The target was ecotin, from Enterobacterales.

Target sequence: MNRATIAGWVLTGISGLFALSASANDSLKAYPTTLPGLHRHVIQLPTLANEADQQVELIIGKEEQVDCNATSLLGTLTTETVKGWGYDYYQVAIKPGRLSTKMACVPNTKKKRFITLPLDTAQRFIRYNSKLPIVVYAPQEIAINYRIWQAKSAVMTAEQK

Starting binder sequence: GPNLIVDPKQQPDGSPVVEVRNPDLPPDDNIAVGLEVERDGDTTTFVVAFRTRPPQRYRIVLRRDGDRWTVVSVERLN

Every structure and binding outcome described here was predicted by computation, and none was measured.

The first mutant carried Q11R in the binder's first strand, where the glutamine had only grazed the target's G97 and R98. Compared with the starting design, which served as the baseline, Q11R produced far looser predicted binding. No reliable bound arrangement emerged, so there were no new contacts to inspect. A positive charge placed near the target's R98 may have been repelled.

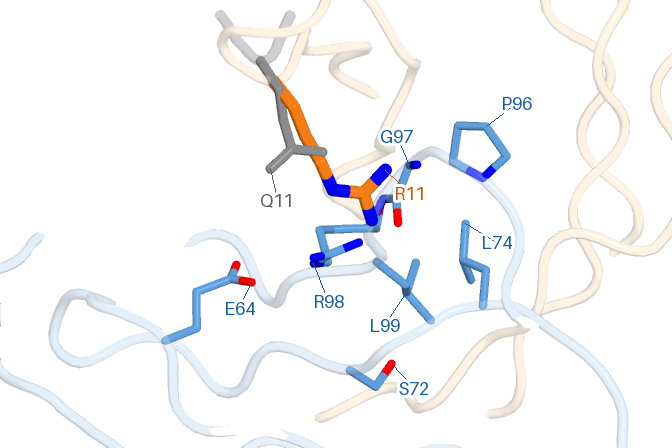
Q11R is laid onto the baseline pose near target G97 and R98, with the old side chain gray, the new one orange and target residues blue. These views use one predicted model apiece and draw its polar contacts as dashes; the text counts only contacts that most of the models share.

The edit E19M fell in the binder's second strand, where the glutamate had rested against the target's K102 and formed a salt bridge with it. Against the baseline, this mutant was predicted to bind tighter, and it became the new baseline. Methionine still lay against K102, while binder Q11 gained contact with target R98 and binder K9 no longer sat near the like charge of K102. Nonpolar contact with the lysine's carbon chain may have compensated for the lost salt bridge.

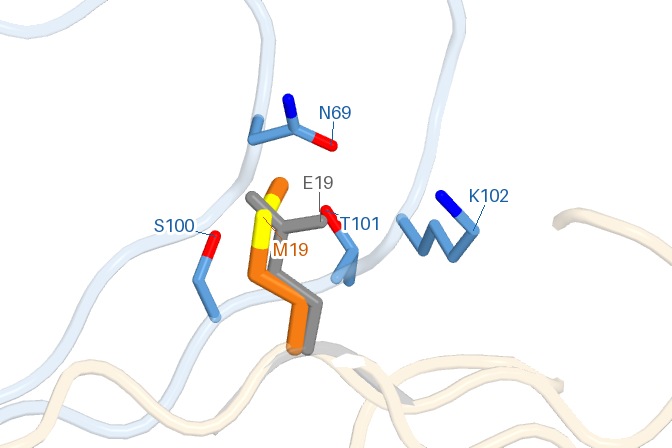
E19M is shown with target N69, S100, T101 and K102.

P16E changed the same strand, at a proline whose backbone had been hydrogen-bonded to that of target R98. In this mutant, modelled recognition of the target was far poorer. The backbone bond survived, but binder Q11 lost its contact with R98, and binder S15 lost its hydrogen bond to the backbone of target G97. Proline restricts backbone rotation, so it had probably helped hold these neighbours in position.

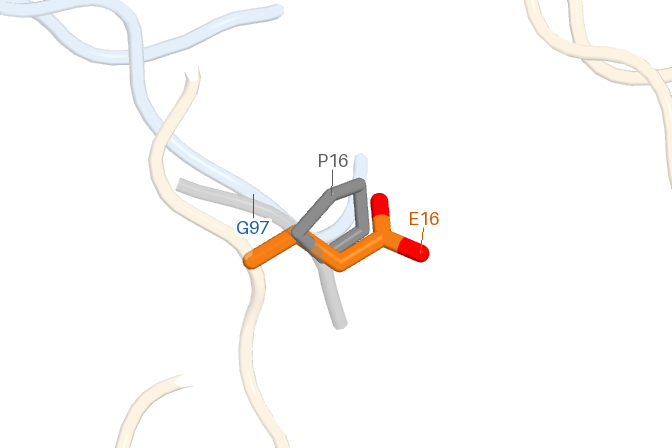
P16E is shown beside target G97.

G34W put tryptophan into the binder's third strand, replacing a glycine that had scarcely reached the target's L74 and L99. Relative to the baseline, the edit gave much looser predicted binding. The mutant could not be placed on the target with confidence. Although the nearby leucines offered a hydrophobic surface, the rigid double ring was probably too large for the space.

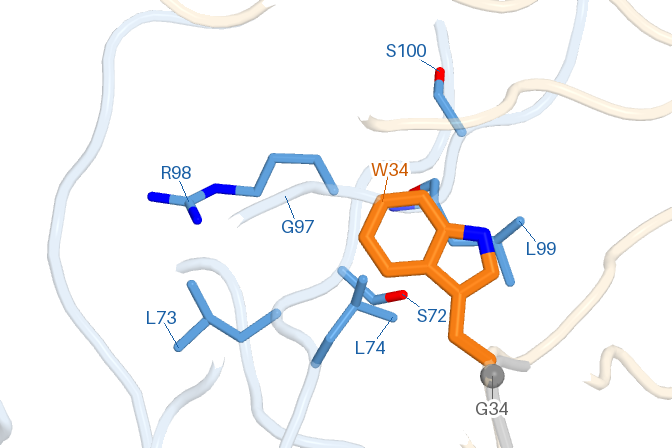
G34W is overlaid on the baseline pose near target L74 and L99.

In the first strand, D7Y replaced an aspartate that had lain against target K102 and paired with its charge. This mutant was expected to bind far more weakly than the baseline. Tyrosine still touched K102, but the salt bridge was gone, as was the contact between binder I5 and that lysine. Position 7 appeared to need the negative charge, for which contact alone was a poor substitute.

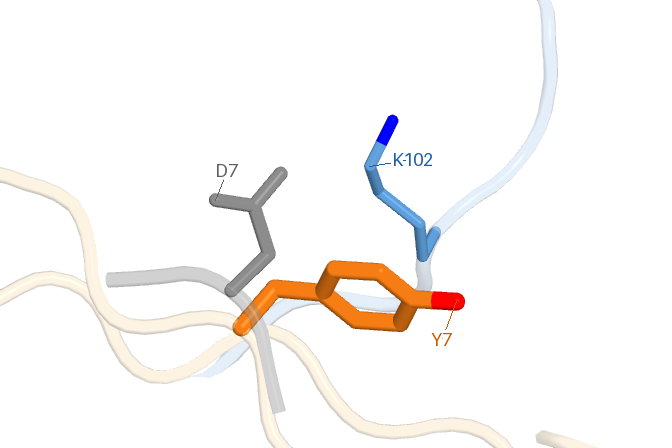
D7Y is shown beside target K102.

A32P altered a binder loop, where the alanine had made only glancing contact with target L99. Predicted recognition of the target was better, and the edit joined E19M in the baseline. The proline nestled against target L99, S100 and T101. Its ring probably supplied more contact surface while also stiffening the loop in a suitable shape.

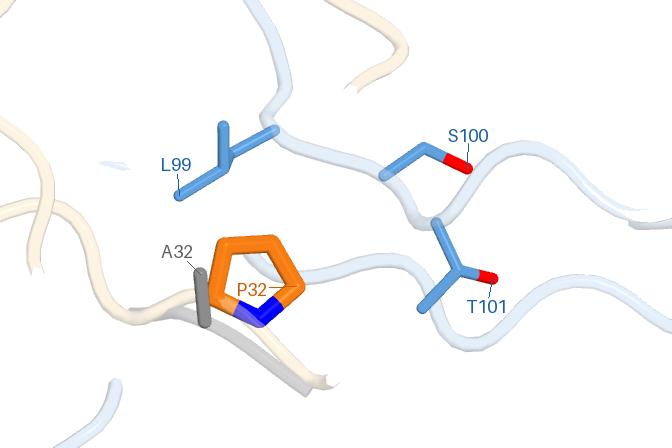
A32P is shown with target L99, S100 and T101.

M19E returned glutamate to the second strand, in place of the methionine lying against target K102. Compared with the baseline, it produced looser predicted binding, so methionine stayed. The glutamate touched K102 and restored the salt bridge. One possible reading was that, in this setting, the ion pair did not repay the cost of drawing charged groups out of water.

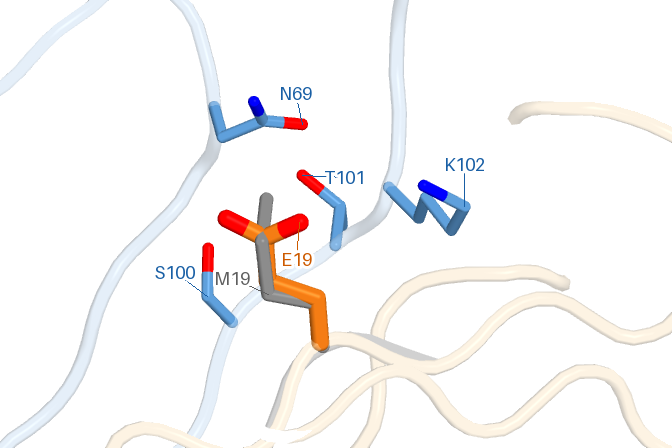
M19E is shown with target N69, S100, T101 and K102.

Q56R lay in the binder's fifth strand, where the glutamine had no persistent contact with ecotin. Mutant and baseline were predicted to bind about equally, and the edit was not kept. Arginine found no lasting partner either, presumably because the position was too far from the interface.

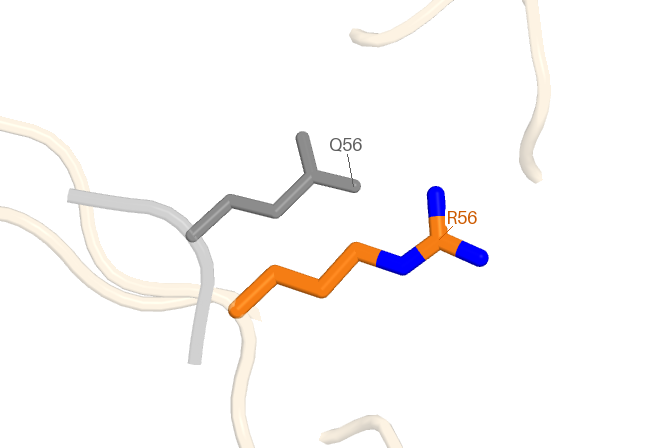
Q56R is shown with no target residue close enough to draw.

R39Q removed a positive charge from the third strand, at an arginine that had not consistently touched the target. Modelled recognition remained about the same, and the baseline kept its arginine. The glutamine brushed target P96, and binder R21 gained a hydrogen bond to the backbone of target K102. These additions apparently contributed too little to matter.

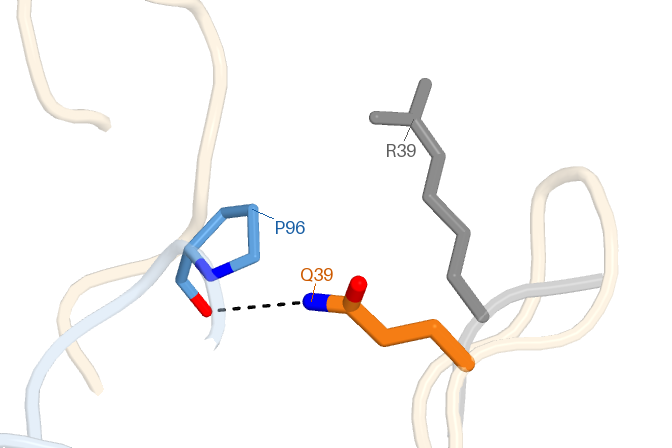
R39Q is shown beside target P96.

Q11L revisited the first-strand glutamine, which by now rested against target R98. The edit produced predicted binding roughly equivalent to the baseline's and was not carried forward. Leucine contacted both G97 and R98 on the target. Taken with Q11R, this suggested that the position accepted neutral side chains, polar or nonpolar, more readily than a long, positive one.

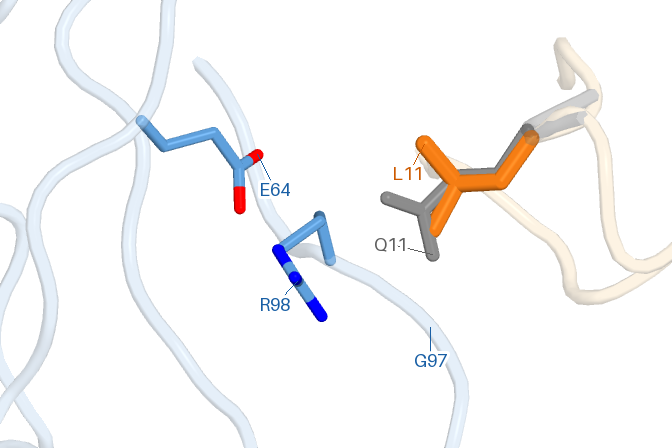
Q11L is shown with target E64, G97 and R98.

V20E changed a second-strand valine whose backbone had been hydrogen-bonded to the backbones of target S100 and K102. Set against the baseline, the mutant was predicted to bind far more weakly. No dependable model of the complex was obtained. The valine side chain had lain against target L99 in the starting design, so glutamate probably brought a charge into a hydrophobic spot and disturbed the strand pairing.

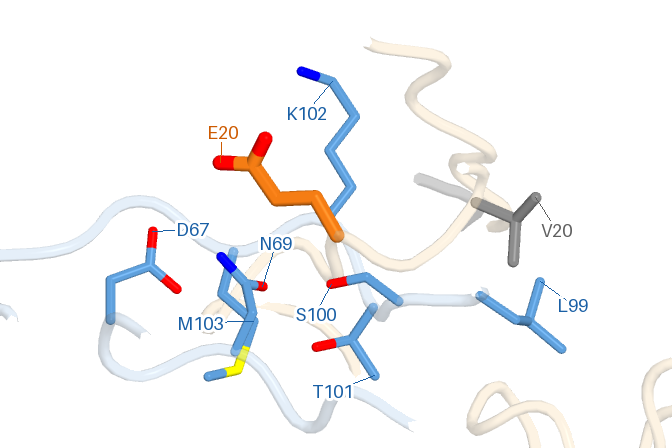
V20E is overlaid on the baseline pose near target L99, S100 and K102.

In the binder's fourth strand, F46K replaced a phenylalanine that had pressed against target L74. Computed recognition of the target was far poorer. This mutant also lacked a convincing bound position. The likely cause was that lysine removed a broad nonpolar face and left a charge beside a leucine that could not neutralize it.

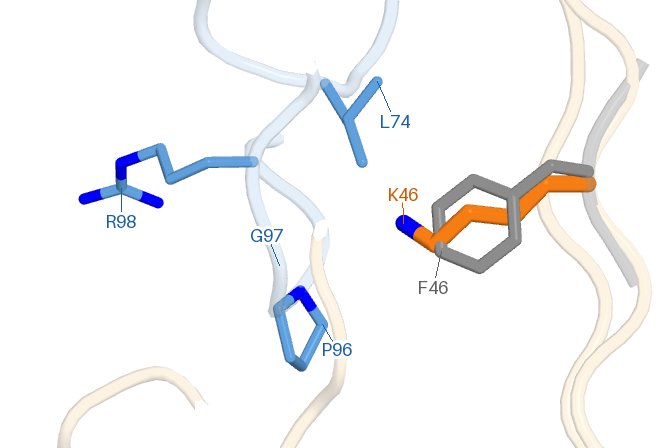
F46K is overlaid on the baseline pose near target L74 and P96.

G34P returned to the third-strand glycine that lay just within reach of target L74 and L99. Compared with the baseline, it produced tighter predicted binding, and it was retained alongside E19M and A32P. Proline fitted against both leucines and target P118. Its compact ring seemed to fill a gap that glycine had left open and tryptophan had overfilled.

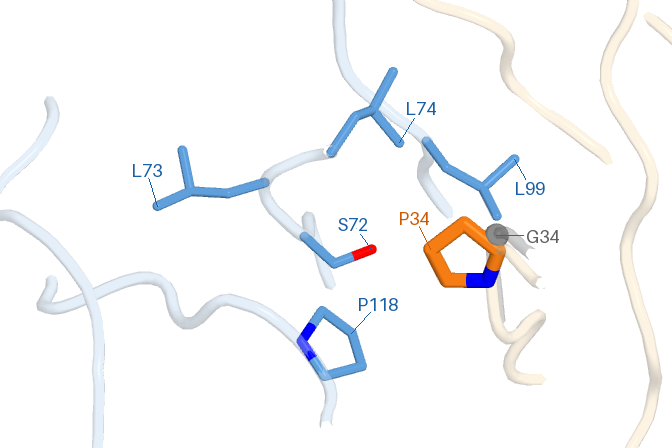
G34P is shown with target L74, L99 and P118.

I31N exchanged a loop isoleucine, which had leaned on target T101, for a polar residue. The mutant was expected to bind about as well as the baseline, which stayed unchanged. Asparagine only skimmed target A70 and T101, and binder P32 lost its contact with target S100. Those particular contacts therefore seemed to carry little weight.

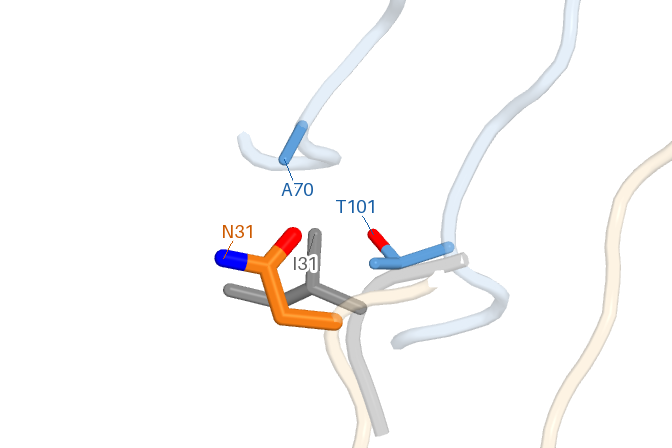
I31N is shown with target A70 and T101.

At the adjacent loop position, P32K replaced the proline that had covered target L99, S100 and T101. Predicted recognition was much poorer. Lysine kept the L99 contact and hydrogen-bonded to the S100 backbone, but binder Q11, V20 and I31 lost their packing against target R98, L99 and T101, respectively. Such scattered losses suggested that proline had helped seat the wider interface, a role the new hydrogen bond could not fill.

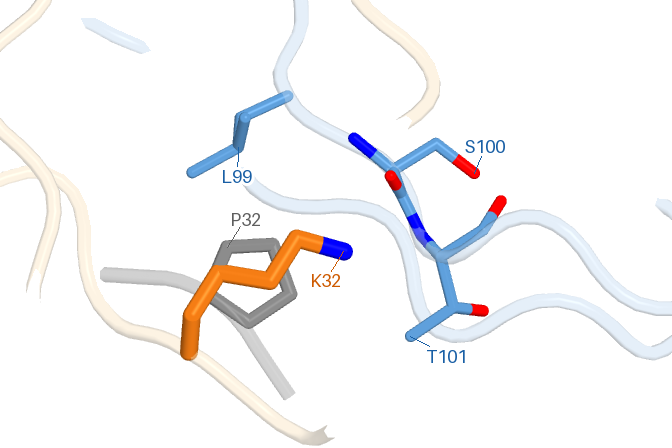
P32K is shown with target L99, S100 and T101.

D28E lengthened an acidic side chain in a binder loop, where the aspartate had no stable partner on the target. The edit left predicted binding about level with the baseline and was not adopted. Glutamate likewise made no regular contact, so this conservative change probably left the interface undisturbed.

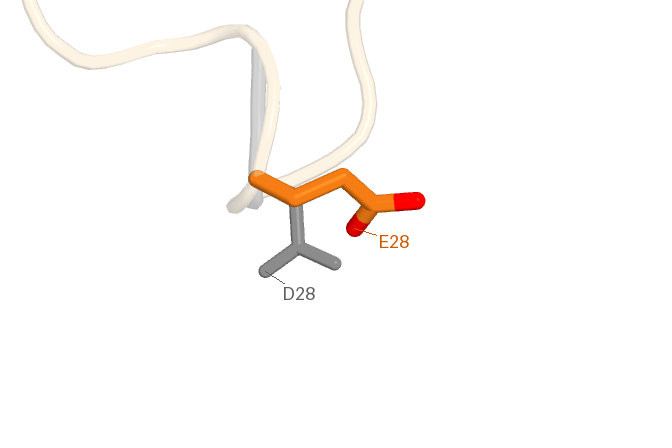
D28E is shown with no target residue near enough to draw.

R21E reversed a charge in the second strand, where the baseline's arginine now formed a hydrogen bond to the backbone of target K102. Mutant and baseline were modelled as binding about the same, and arginine stayed. Glutamate lost the bond and made only faint contact with K102. As in the R39Q mutant, that hydrogen bond appeared to matter little.

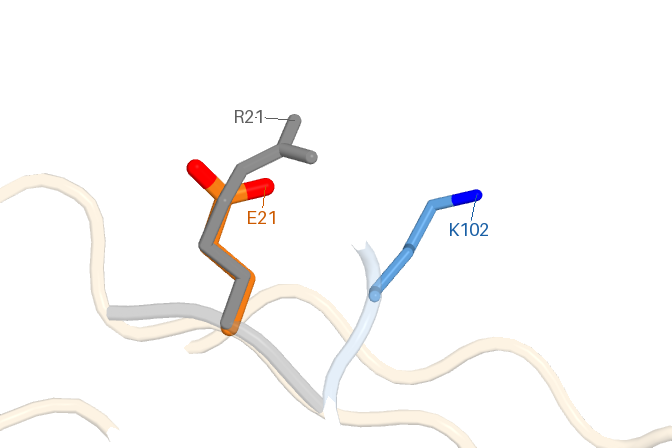
R21E is shown beside target K102.

P34Y put tyrosine in place of the third-strand proline that had sat against target L74, L99 and P118. In this mutant, predicted recognition was far poorer. No trustworthy bound structure was found. The result echoed G34W and supported the inference that this space could not hold a large aromatic ring.

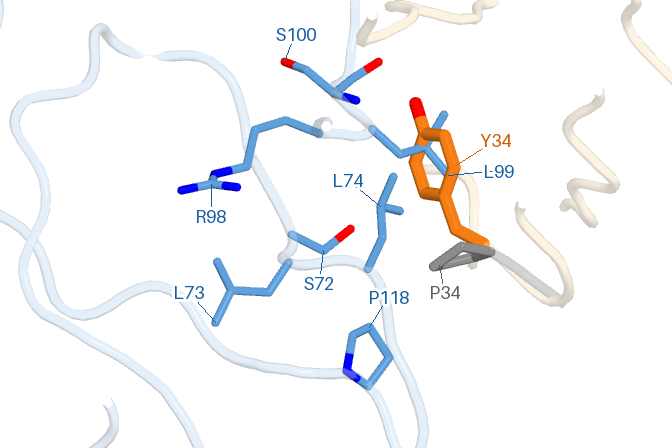
P34Y is overlaid on the baseline pose near target L74, L99 and P118.

M19E was tried again, now with binder P34 present, replacing the methionine that touched target K102. This time it produced roughly equivalent predicted binding, and the baseline retained methionine. Glutamate kept the contact and regained the salt bridge, while binder K9 again came near the like charge of K102. The contacts did not explain why this edit had been costly earlier; methionine's advantage seemed to depend on the rest of the binder.

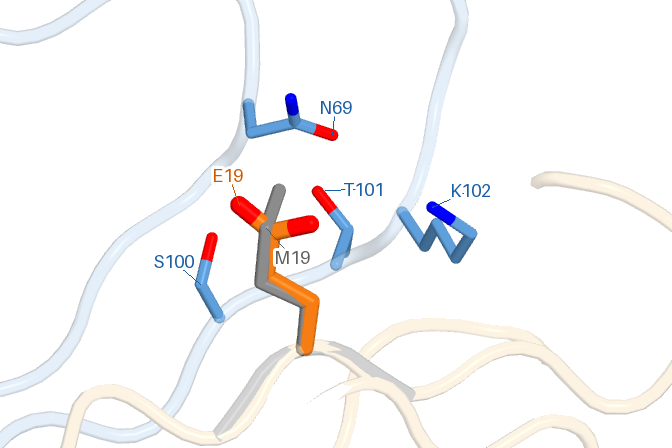
M19E is shown near target N69, S100, T101 and K102.

The best design overall combined E19M, A32P and G34P. It was predicted to bind far better than the starting design, and its interface was modelled with confidence.

Final binder sequence: GPNLIVDPKQQPDGSPVVMVRNPDLPPDDNIPVPLEVERDGDTTTFVVAFRTRPPQRYRIVLRRDGDRWTVVSVERLN

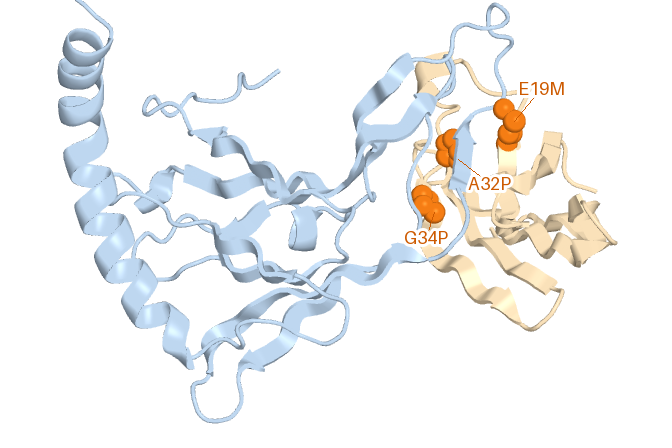
The whole final complex is shown with the target pale blue, the binder pale orange and the side chains that differ from the start as orange spheres.

Overall, the predictions favored a binder whose second strand paired with ecotin, using the backbones of P16, V18 and V20 to hydrogen-bond to target R98, S100 and K102. Beside that pairing, they favored nonpolar side chains over the target's leucines: binder V18, V20 and V48 on L99, and binder V37 and F46 on L74. Compact, rigid proline was the best residue tried at binder positions 16, 32 and 34. Around target K102, the preferred combination was an acidic residue at binder position 7 and methionine at 19, although glutamate matched methionine in the final setting.

The predictions disfavored aromatic bulk at binder position 34, tyrosine in place of the salt bridge at 7, and the charges tried at 11, 16, 20, 32 and 46. Position 11 tolerated a neutral replacement, and the edits tried at 21, 28, 31, 39 and 56 made little predicted difference.